Designing an antibody Fv against a Treponema SLH domain protein

The target is an SLH domain protein from Treponema: MKKMCVLPAVFVLCVTAYAQRADFVTRLIAADKATYGEVCYLSAVYQGFVGENASYEDALHALVQKGQVNFRADVNGAVTLQELSWLMAKLWDIKGGLMYRATKQSARYTFRQFKVDGILPATADPSKKASGSDVLNMYTACLRTYGGAE

The starting Fv, numbered sequentially along each chain (H: marks heavy, L: light, and target residues have no prefix), is: VH: QVQLVESGGGVVRPGRSLRLSCAASGFTFSDHGMNWVRQAPGKGLEWVAYIRAKYGSQYYRDSVKGRFTISRDDSKNTLYLQMNSLRTEDTAVYYCARIDLERGPNGYDYRVIDVWGLGTTVTVSS VL: DIVMTQSPLSLSVTPGEPASISCRSSQSFFLLGIGDRLDWYLQKPGHSPQLLIYLVSNRASGVPDRFSGSGSGTEYTLKISRVEAEDVGVYYCMQHGIHTSTFGQGTKLEIK

Here is the predicted structure of the unmutated complex.
Amino acid sequence: MKKMCVLPAVFVLCVTAYAQRADFVTRLIAADKATYGEVCYLSAVYQGFVGENASYEDALHALVQKGQVNFRADVNGAVTLQELSWLMAKLWDIKGGLMYRATKQSARYTFRQFKVDGILPATADPSKKASGSDVLNMYTACLRTYGGAE
Amino acid sequence: QVQLVESGGGVVRPGRSLRLSCAASGFTFSDHGMNWVRQAPGKGLEWVAYIRAKYGSQYYRDSVKGRFTISRDDSKNTLYLQMNSLRTEDTAVYYCARIDLERGPNGYDYRVIDVWGLGTTVTVSS
Amino acid sequence: DIVMTQSPLSLSVTPGEPASISCRSSQSFFLLGIGDRLDWYLQKPGHSPQLLIYLVSNRASGVPDRFSGSGSGTEYTLKISRVEAEDVGVYYCMQHGIHTSTFGQGTKLEIK
């Protein structure tokens, strides 16, 4: 339920911040195609690199500075399942097996590792444009699989 | 009886190195992530570094990144902290601290620091 | 790093009376599926810290029910309904991030 303040400017600012988090999750769930901005925002916020009020551009740039996102990525560009797998592996800092660790072909081997680990079905198409549902499904599968490894 | 025993503290000059050890017993060490947490004299707790159980990923507070290295040897049940380029600001009691899993919401595990050692003292002074 | 700010930094309480400690963060540390990853620790004089409350409001094993935690977003509270002599020490909030963690400055609880 959205909070509405009757509105001195201070209360508008407060409502706006809360509404942005709720709004982000709602928009992502409904999105037919997730963007780099949305996925990088999710990742950078959860990694603590930026605050919840950061722009998508700031989140993307933070991840570029960390070496997690290619500097040529377009904040408004659609994310493929393979690219999403790479971003999720960076969020959860997934090391994988020996072959995955030994290779520098990270996005391709990340996607394969996720199939092996049951994060993705064996038939998943790496070039498919990820929906917001795909982002959340992959996030929750990673949380279940890697979040309790300790 | 879960126990964590730190050692390797001492008095050193700035710019020198020390290696801390933490001997673990009474649990399966390889199943647990591990932290170093420090406390300067008369000051509060400060998280320093964390190493995951599986795959051994390491994380550091910004002020020690590049100078300190956390590591573990699961065959010896021992956690390490290699401290290089020590500064007077690094003077503290250093605690070894175990991560365990609590039951979280929605069927997910939640990580807590459940067991702490007694600490080892590092003094960096000229 | 996320900054955790505790208030008050020192508290003197008559035995049997309540105590309340606040913790504020510089930004959210919410994780979808888990919640607000905020823990409370107590360091008694001369001892190592011990876990008191985890995930905002859950008491660790052996912690008396006079301790309770609450909060969300960036503001959290630890309450002790009736302070006892054994409760003396320094209380810390801590956010437990995906990769890094941050403690508050601590709140020293003393008995009047």

All structures and binding outcomes here are computed, not measured.

What happens when H:Y55G, L:G33L, L:D36N and L:H99K are made together? H:Y55 lies against K95 and G96, L:G33 grazes L143, L:D36 has no steady contact, and L:H99 hydrogen-bonds to Q47 and the L91 backbone. The variant is a far poorer predicted binder, so the starting design stays. No reliable pose emerges, leaving the cause unclear.

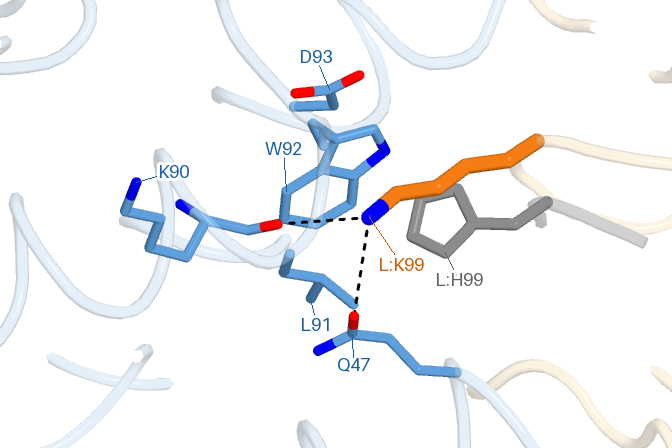
L:H99K is shown near Q47, L91 and D93, with the old side chain gray, the new one orange and target residues blue. Throughout, dashed lines are the polar contacts of just the one model drawn; only those that persist from model to model count as bonds in the text.

How do the conservative substitutions H:R103K, H:Y108F and L:I98L fare? H:R103 has no regular partner, H:Y108 rests on L143 and R144, and L:I98 touches Y46 and L91. This step gives a better predicted binder, which becomes the best design so far. H:K103 stays free, H:F108 keeps the same neighbours, and L:L98 meets Y46, Q47 and W92. Improved hydrophobic fit may outweigh the polar bonds lost elsewhere, to E150 and Y46.

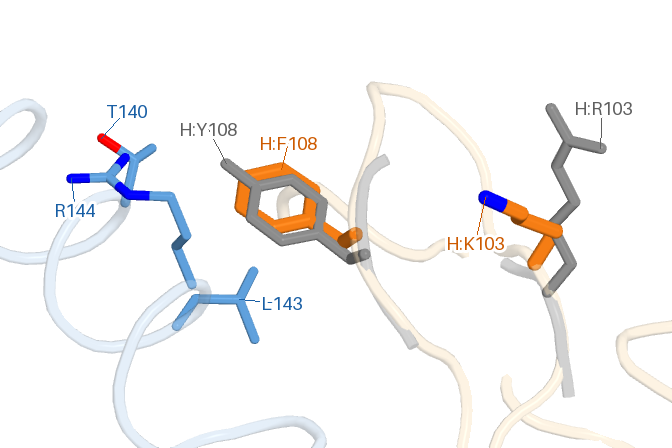
H:Y108F and H:R103K appear with T140, L143 and R144.

What comes of H:A53I, H:S57R and L:L98G? H:A53 brushes E150, H:S57 brushes D93 and K95, and L:L98 sits among Y46, Q47 and W92. The result is a poorer predicted binder and is dropped. H:I53 contacts A149 and E150, while H:R57 forms a salt bridge with D93 but approaches the positive K95. L:G98 makes a backbone hydrogen bond with Y46. Charge repulsion and lost leucine packing are both plausible costs.

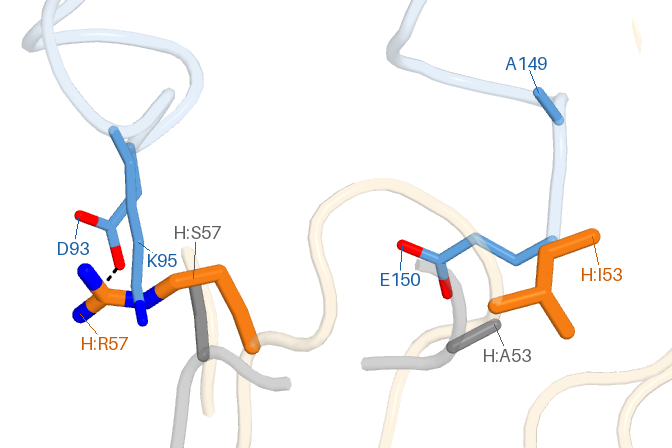
H:S57R and H:A53I are drawn with D93, K95, A149 and E150.

What about H:D31G, H:I99T, H:L101S and L:H99Y? H:D31 and H:I99 lack steady contacts, H:L101 lies on G148 and A149, and L:H99 now only skims Q47, L91 and D93. Together they make a better predicted binder and are carried forward. H:G31 grazes A149 and E150, H:T99 touches A149, and H:S101 hydrogen-bonds to the A149 backbone, as does H:G33. L:Y99 lies against W92 and D93 and bonds to the W92 backbone. Smaller side chains may let the target's C-terminal tail settle closer while tyrosine secures another patch, though their contributions cannot be separated.

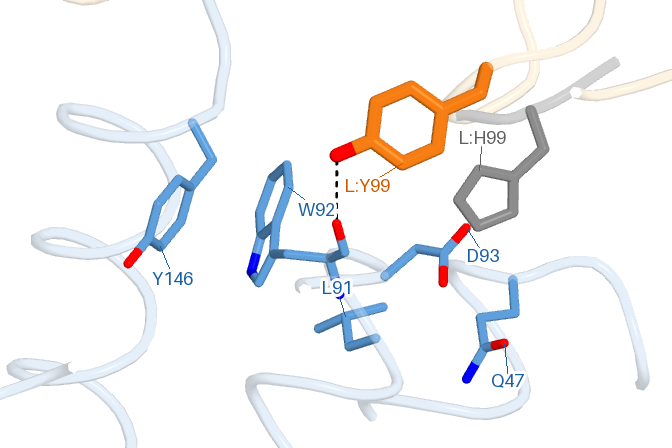
L:H99Y is shown beside Q47, L91, W92 and D93.

How does the design respond to H:S101T, H:D109Y and L:Y99F? H:S101 and L:Y99 bond to the backbones of A149 and W92 respectively, and H:D109 touches G148. It becomes a far poorer predicted binder, and the step is discarded. H:T101 and L:F99 keep their neighbours but lose those hydrogen bonds, and H:Y109 meets T140, L143 and R144 in a shifted pose. The missing bonds or the added bulk could be responsible.

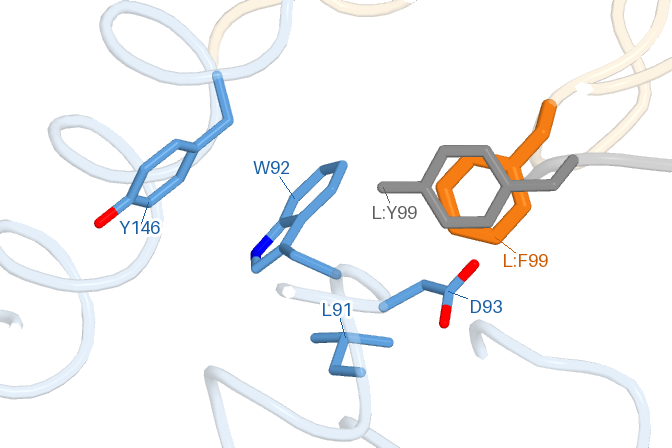
L:Y99F appears with L91, W92 and D93.

What follows from H:R52L, H:Y55N, H:G107A and L:Y99R? H:R52 bonds to the W92 and D93 backbone, H:Y55 rests on I94 and Y146, the H:G107 backbone bonds to R144, and L:Y99 holds W92 and D93. A far poorer predicted binder results and is set aside. It cannot be placed on the target with confidence, perhaps because several contacts around W92 are disturbed at once.

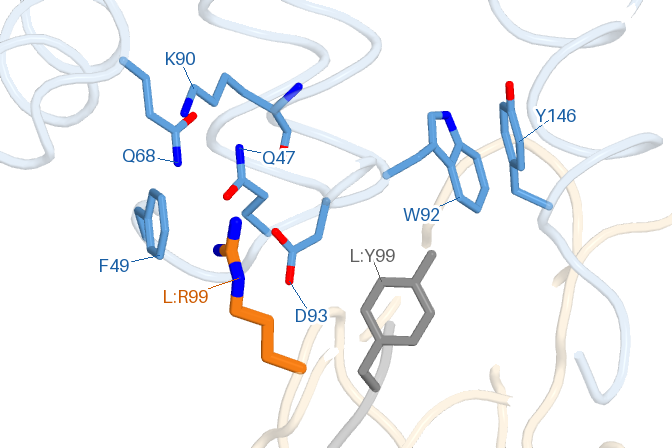
L:Y99R, laid onto the earlier design's pose, is shown near K90, W92 and D93.

What does L:G97R do alone, replacing a glycine with no steady target contact? It yields a better predicted binder and joins the best design so far. L:R97 reaches G48. No salt bridge appears, so the gain probably comes from added contact surface.

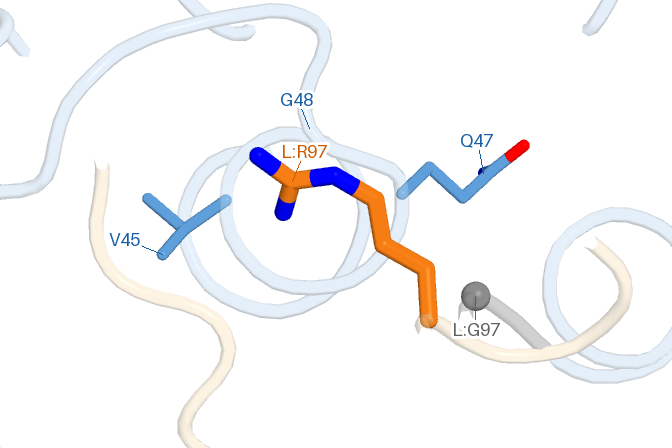
L:G97R is drawn with V45, Q47 and G48.

How do H:R52F, H:R111L and L:F30L turn out? H:R52 bonds to the backbone at W92 and D93, H:R111 does so at Y146 and G148, and L:F30 lies against R21 and Y46. This variant is a far poorer predicted binder and is not kept. Its pose is uncertain, but hydrophobic side chains cannot donate the arginines' hydrogen bonds, which is a likely cost.

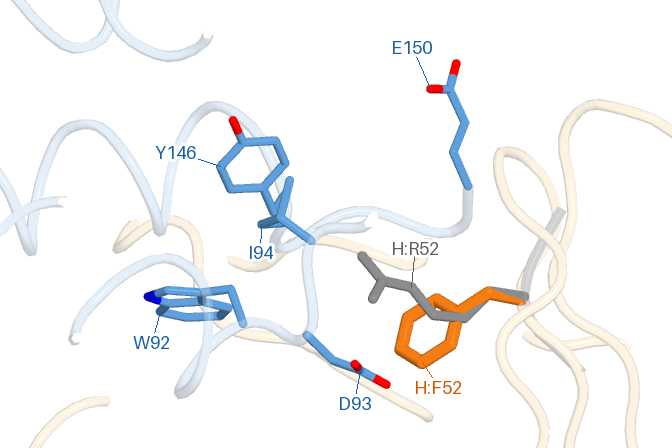
H:R52F, laid onto the earlier design's pose, appears with W92, D93 and Y146.

What if H:F108R replaces the ring resting on T140, L143 and R144? The design is a poorer predicted binder, so phenylalanine stays. H:R108 retains only L143, and light-chain gains at E52 and Y46 do not compensate. This helical surface seems to suit an aromatic ring more than a flexible positive side chain near R144.

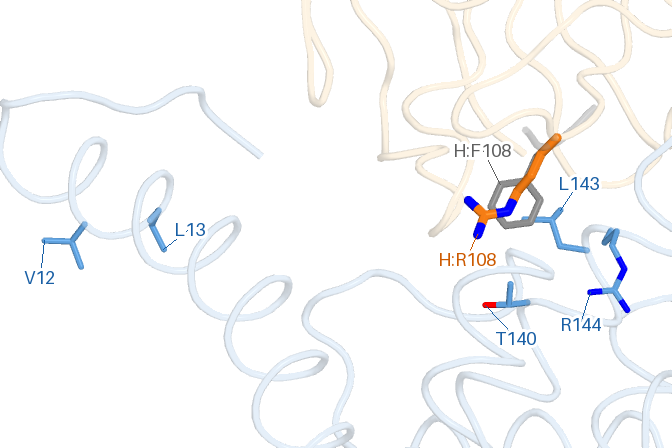
H:F108R is shown with T140, L143 and R144.

What is the effect of H:Y59N, H:N106F, H:D109T and L:F30W? H:Y59 leans on and bonds to D93, H:N106 skims L13 and R144, H:D109 touches G148, and L:F30 contacts R21 and Y46. The combination is a far poorer predicted binder and is dropped. H:N59 keeps the bond without the packing, H:F106 and H:T109 make only glancing contact, and L:W30 keeps the same partners. Thinner packing may contribute, but the contacts hardly explain so large a loss.

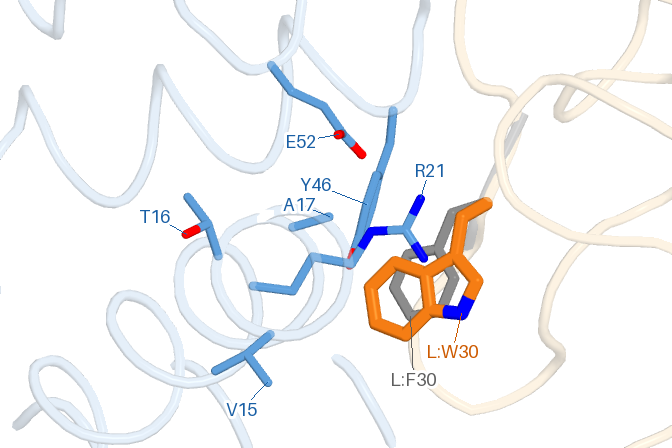
L:F30W appears beside R21, Y46 and E52.

And L:F30W with L:L32Y and L:G35T? L:F30 touches R21 and Y46, L:L32 nestles among V25, Y46 and Y139 with a backbone bond to Y139, and L:G35 has no regular partner. This step produces a far poorer predicted binder and is discarded. L:W30 contacts R21 and V25, L:Y32 meets V25, L136 and Y139 without that bond, and L:T35 stays free. Both enlarged residues lose Y46, suggesting a poorer fit there.

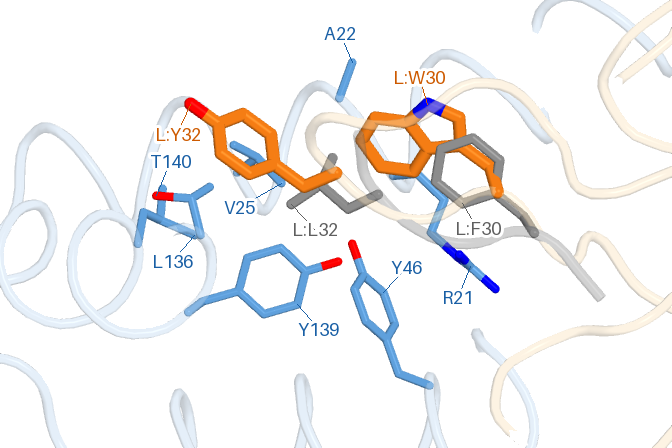
L:L32Y and L:F30W are drawn with R21, V25, Y46 and Y139.

Where do H:R52N, L:F30N, L:L31I and L:G33L lead? H:R52 holds the W92 and D93 backbone, L:F30 touches R21 and Y46, L:L31 touches Y46, and L:G33 grazes C14 and L143. They give a poorer predicted binder, leaving the best design so far unchanged. The pose shifts, with H:N52 bonding to D93, L:I31 meeting V45 and Y46, and L:L33 covering Y139, T140 and L143. However, L:N30 makes only faint contact and the heavy chain loses contacts with G147 and A149, which may outweigh the additions.

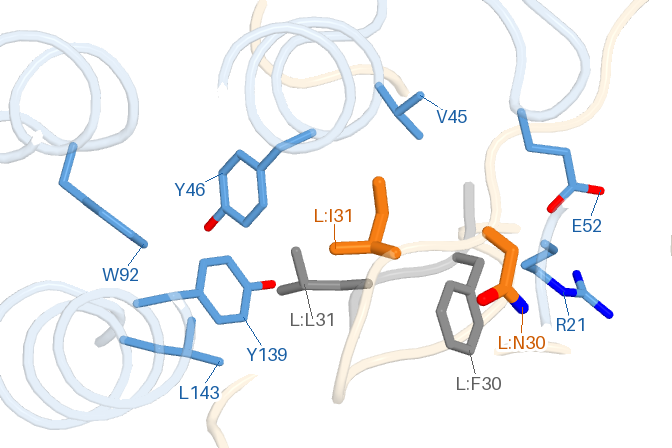
L:F30N and L:L31I are shown with R21, V45, Y46 and E52.

What do H:S57G, H:D100I, L:L98V and L:Y99F bring? H:S57 skims D93 and K95, H:D100 skims A149, L:L98 rests on L91 and W92, and L:Y99 bonds to the W92 backbone. The outcome is a far poorer predicted binder, which is set aside. The heavy-chain replacements remain peripheral, the shorter L:V98 scarcely reaches its neighbours, and L:F99 lacks the hydrogen bond. A looser hold around W92 is a likely contributor.

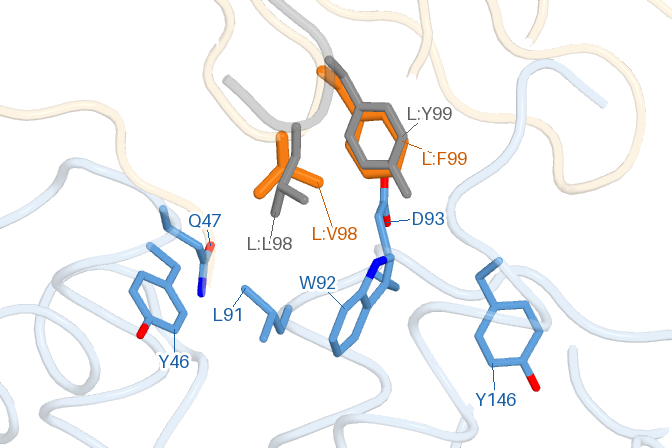
L:L98V and L:Y99F appear with Y46, L91, W92 and D93.

How do H:G31Y, H:K54Y and H:N106V fare? The old residues make only light contact, H:G31 with A149 and E150, H:K54 with E150, and H:N106 with L13 and R144. The variant is a far poorer predicted binder and is not kept. It adopts a different pose, where H:Y31 has no steady partner, H:Y54 lies on K95 and H:V106 brushes G96 and Y146. Bulky rings may crowd the space that holds the target's tail.

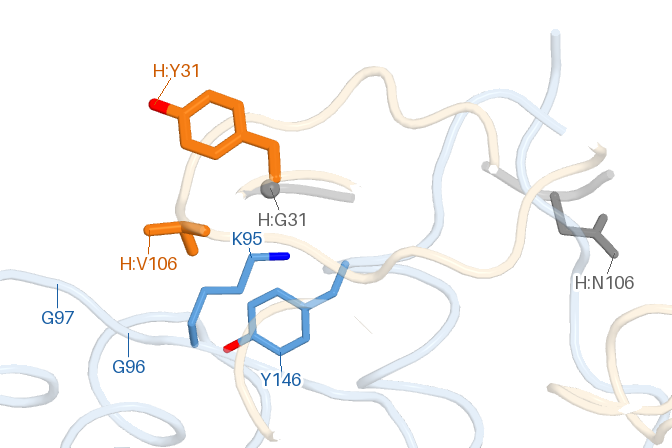
H:N106V and H:G31Y are shown with K95, G96 and Y146, with the old binder laid onto the new pose.

The best design overall, a far better predicted binder than the start with a confidently modelled interface, carries H:D31G, H:I99T, H:L101S, H:R103K, H:Y108F, L:G97R, L:I98L and L:H99Y: VH: QVQLVESGGGVVRPGRSLRLSCAASGFTFSGHGMNWVRQAPGKGLEWVAYIRAKYGSQYYRDSVKGRFTISRDDSKNTLYLQMNSLRTEDTAVYYCARTDSEKGPNGFDYRVIDVWGLGTTVTVSS VL: DIVMTQSPLSLSVTPGEPASISCRSSQSFFLLGIGDRLDWYLQKPGHSPQLLIYLVSNRASGVPDRFSGSGSGTEYTLKISRVEAEDVGVYYCMQHRLYTSTFGQGTKLEIK

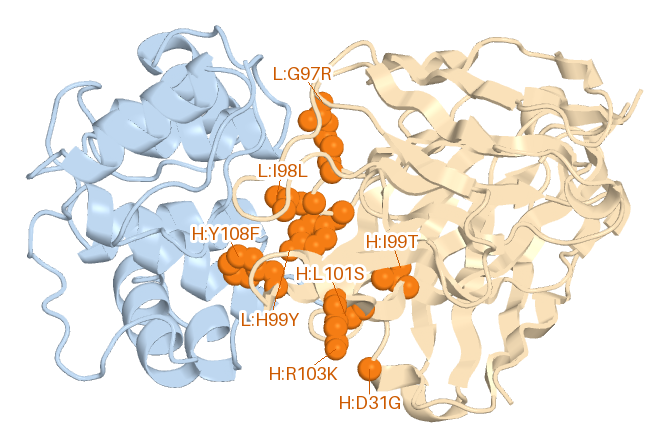
The whole final complex shows the target in pale blue, the binder in pale orange and the changed side chains as orange spheres.

Against this target, the predictions favor hydrophobic packing on the helices combined with hydrogen bonds to exposed backbone. L:F30, L:L31 and L:L32 surround Y46, L:L98 covers L91 and W92, an aromatic H:F108 lies across L143, and the long L:R97 reaches G48. Hydrogen-bond donors at L:Y99, H:R52 and H:Y59 hold W92 and D93. The tail from Y146 to E150 is received by H:R111 and small residues at H:G31, H:T99 and H:S101.

The predictions disfavor bulk beside that tail, larger rings at L:F30 or L:L32, a shorter L:L98, loss of the L:Y99 hydroxyl, replacement of H:R52 or H:R111, and arginine in place of H:F108. Only L:G97R and H:F108R are tested alone, so the other preferences are inferences from contacts and grouped substitutions.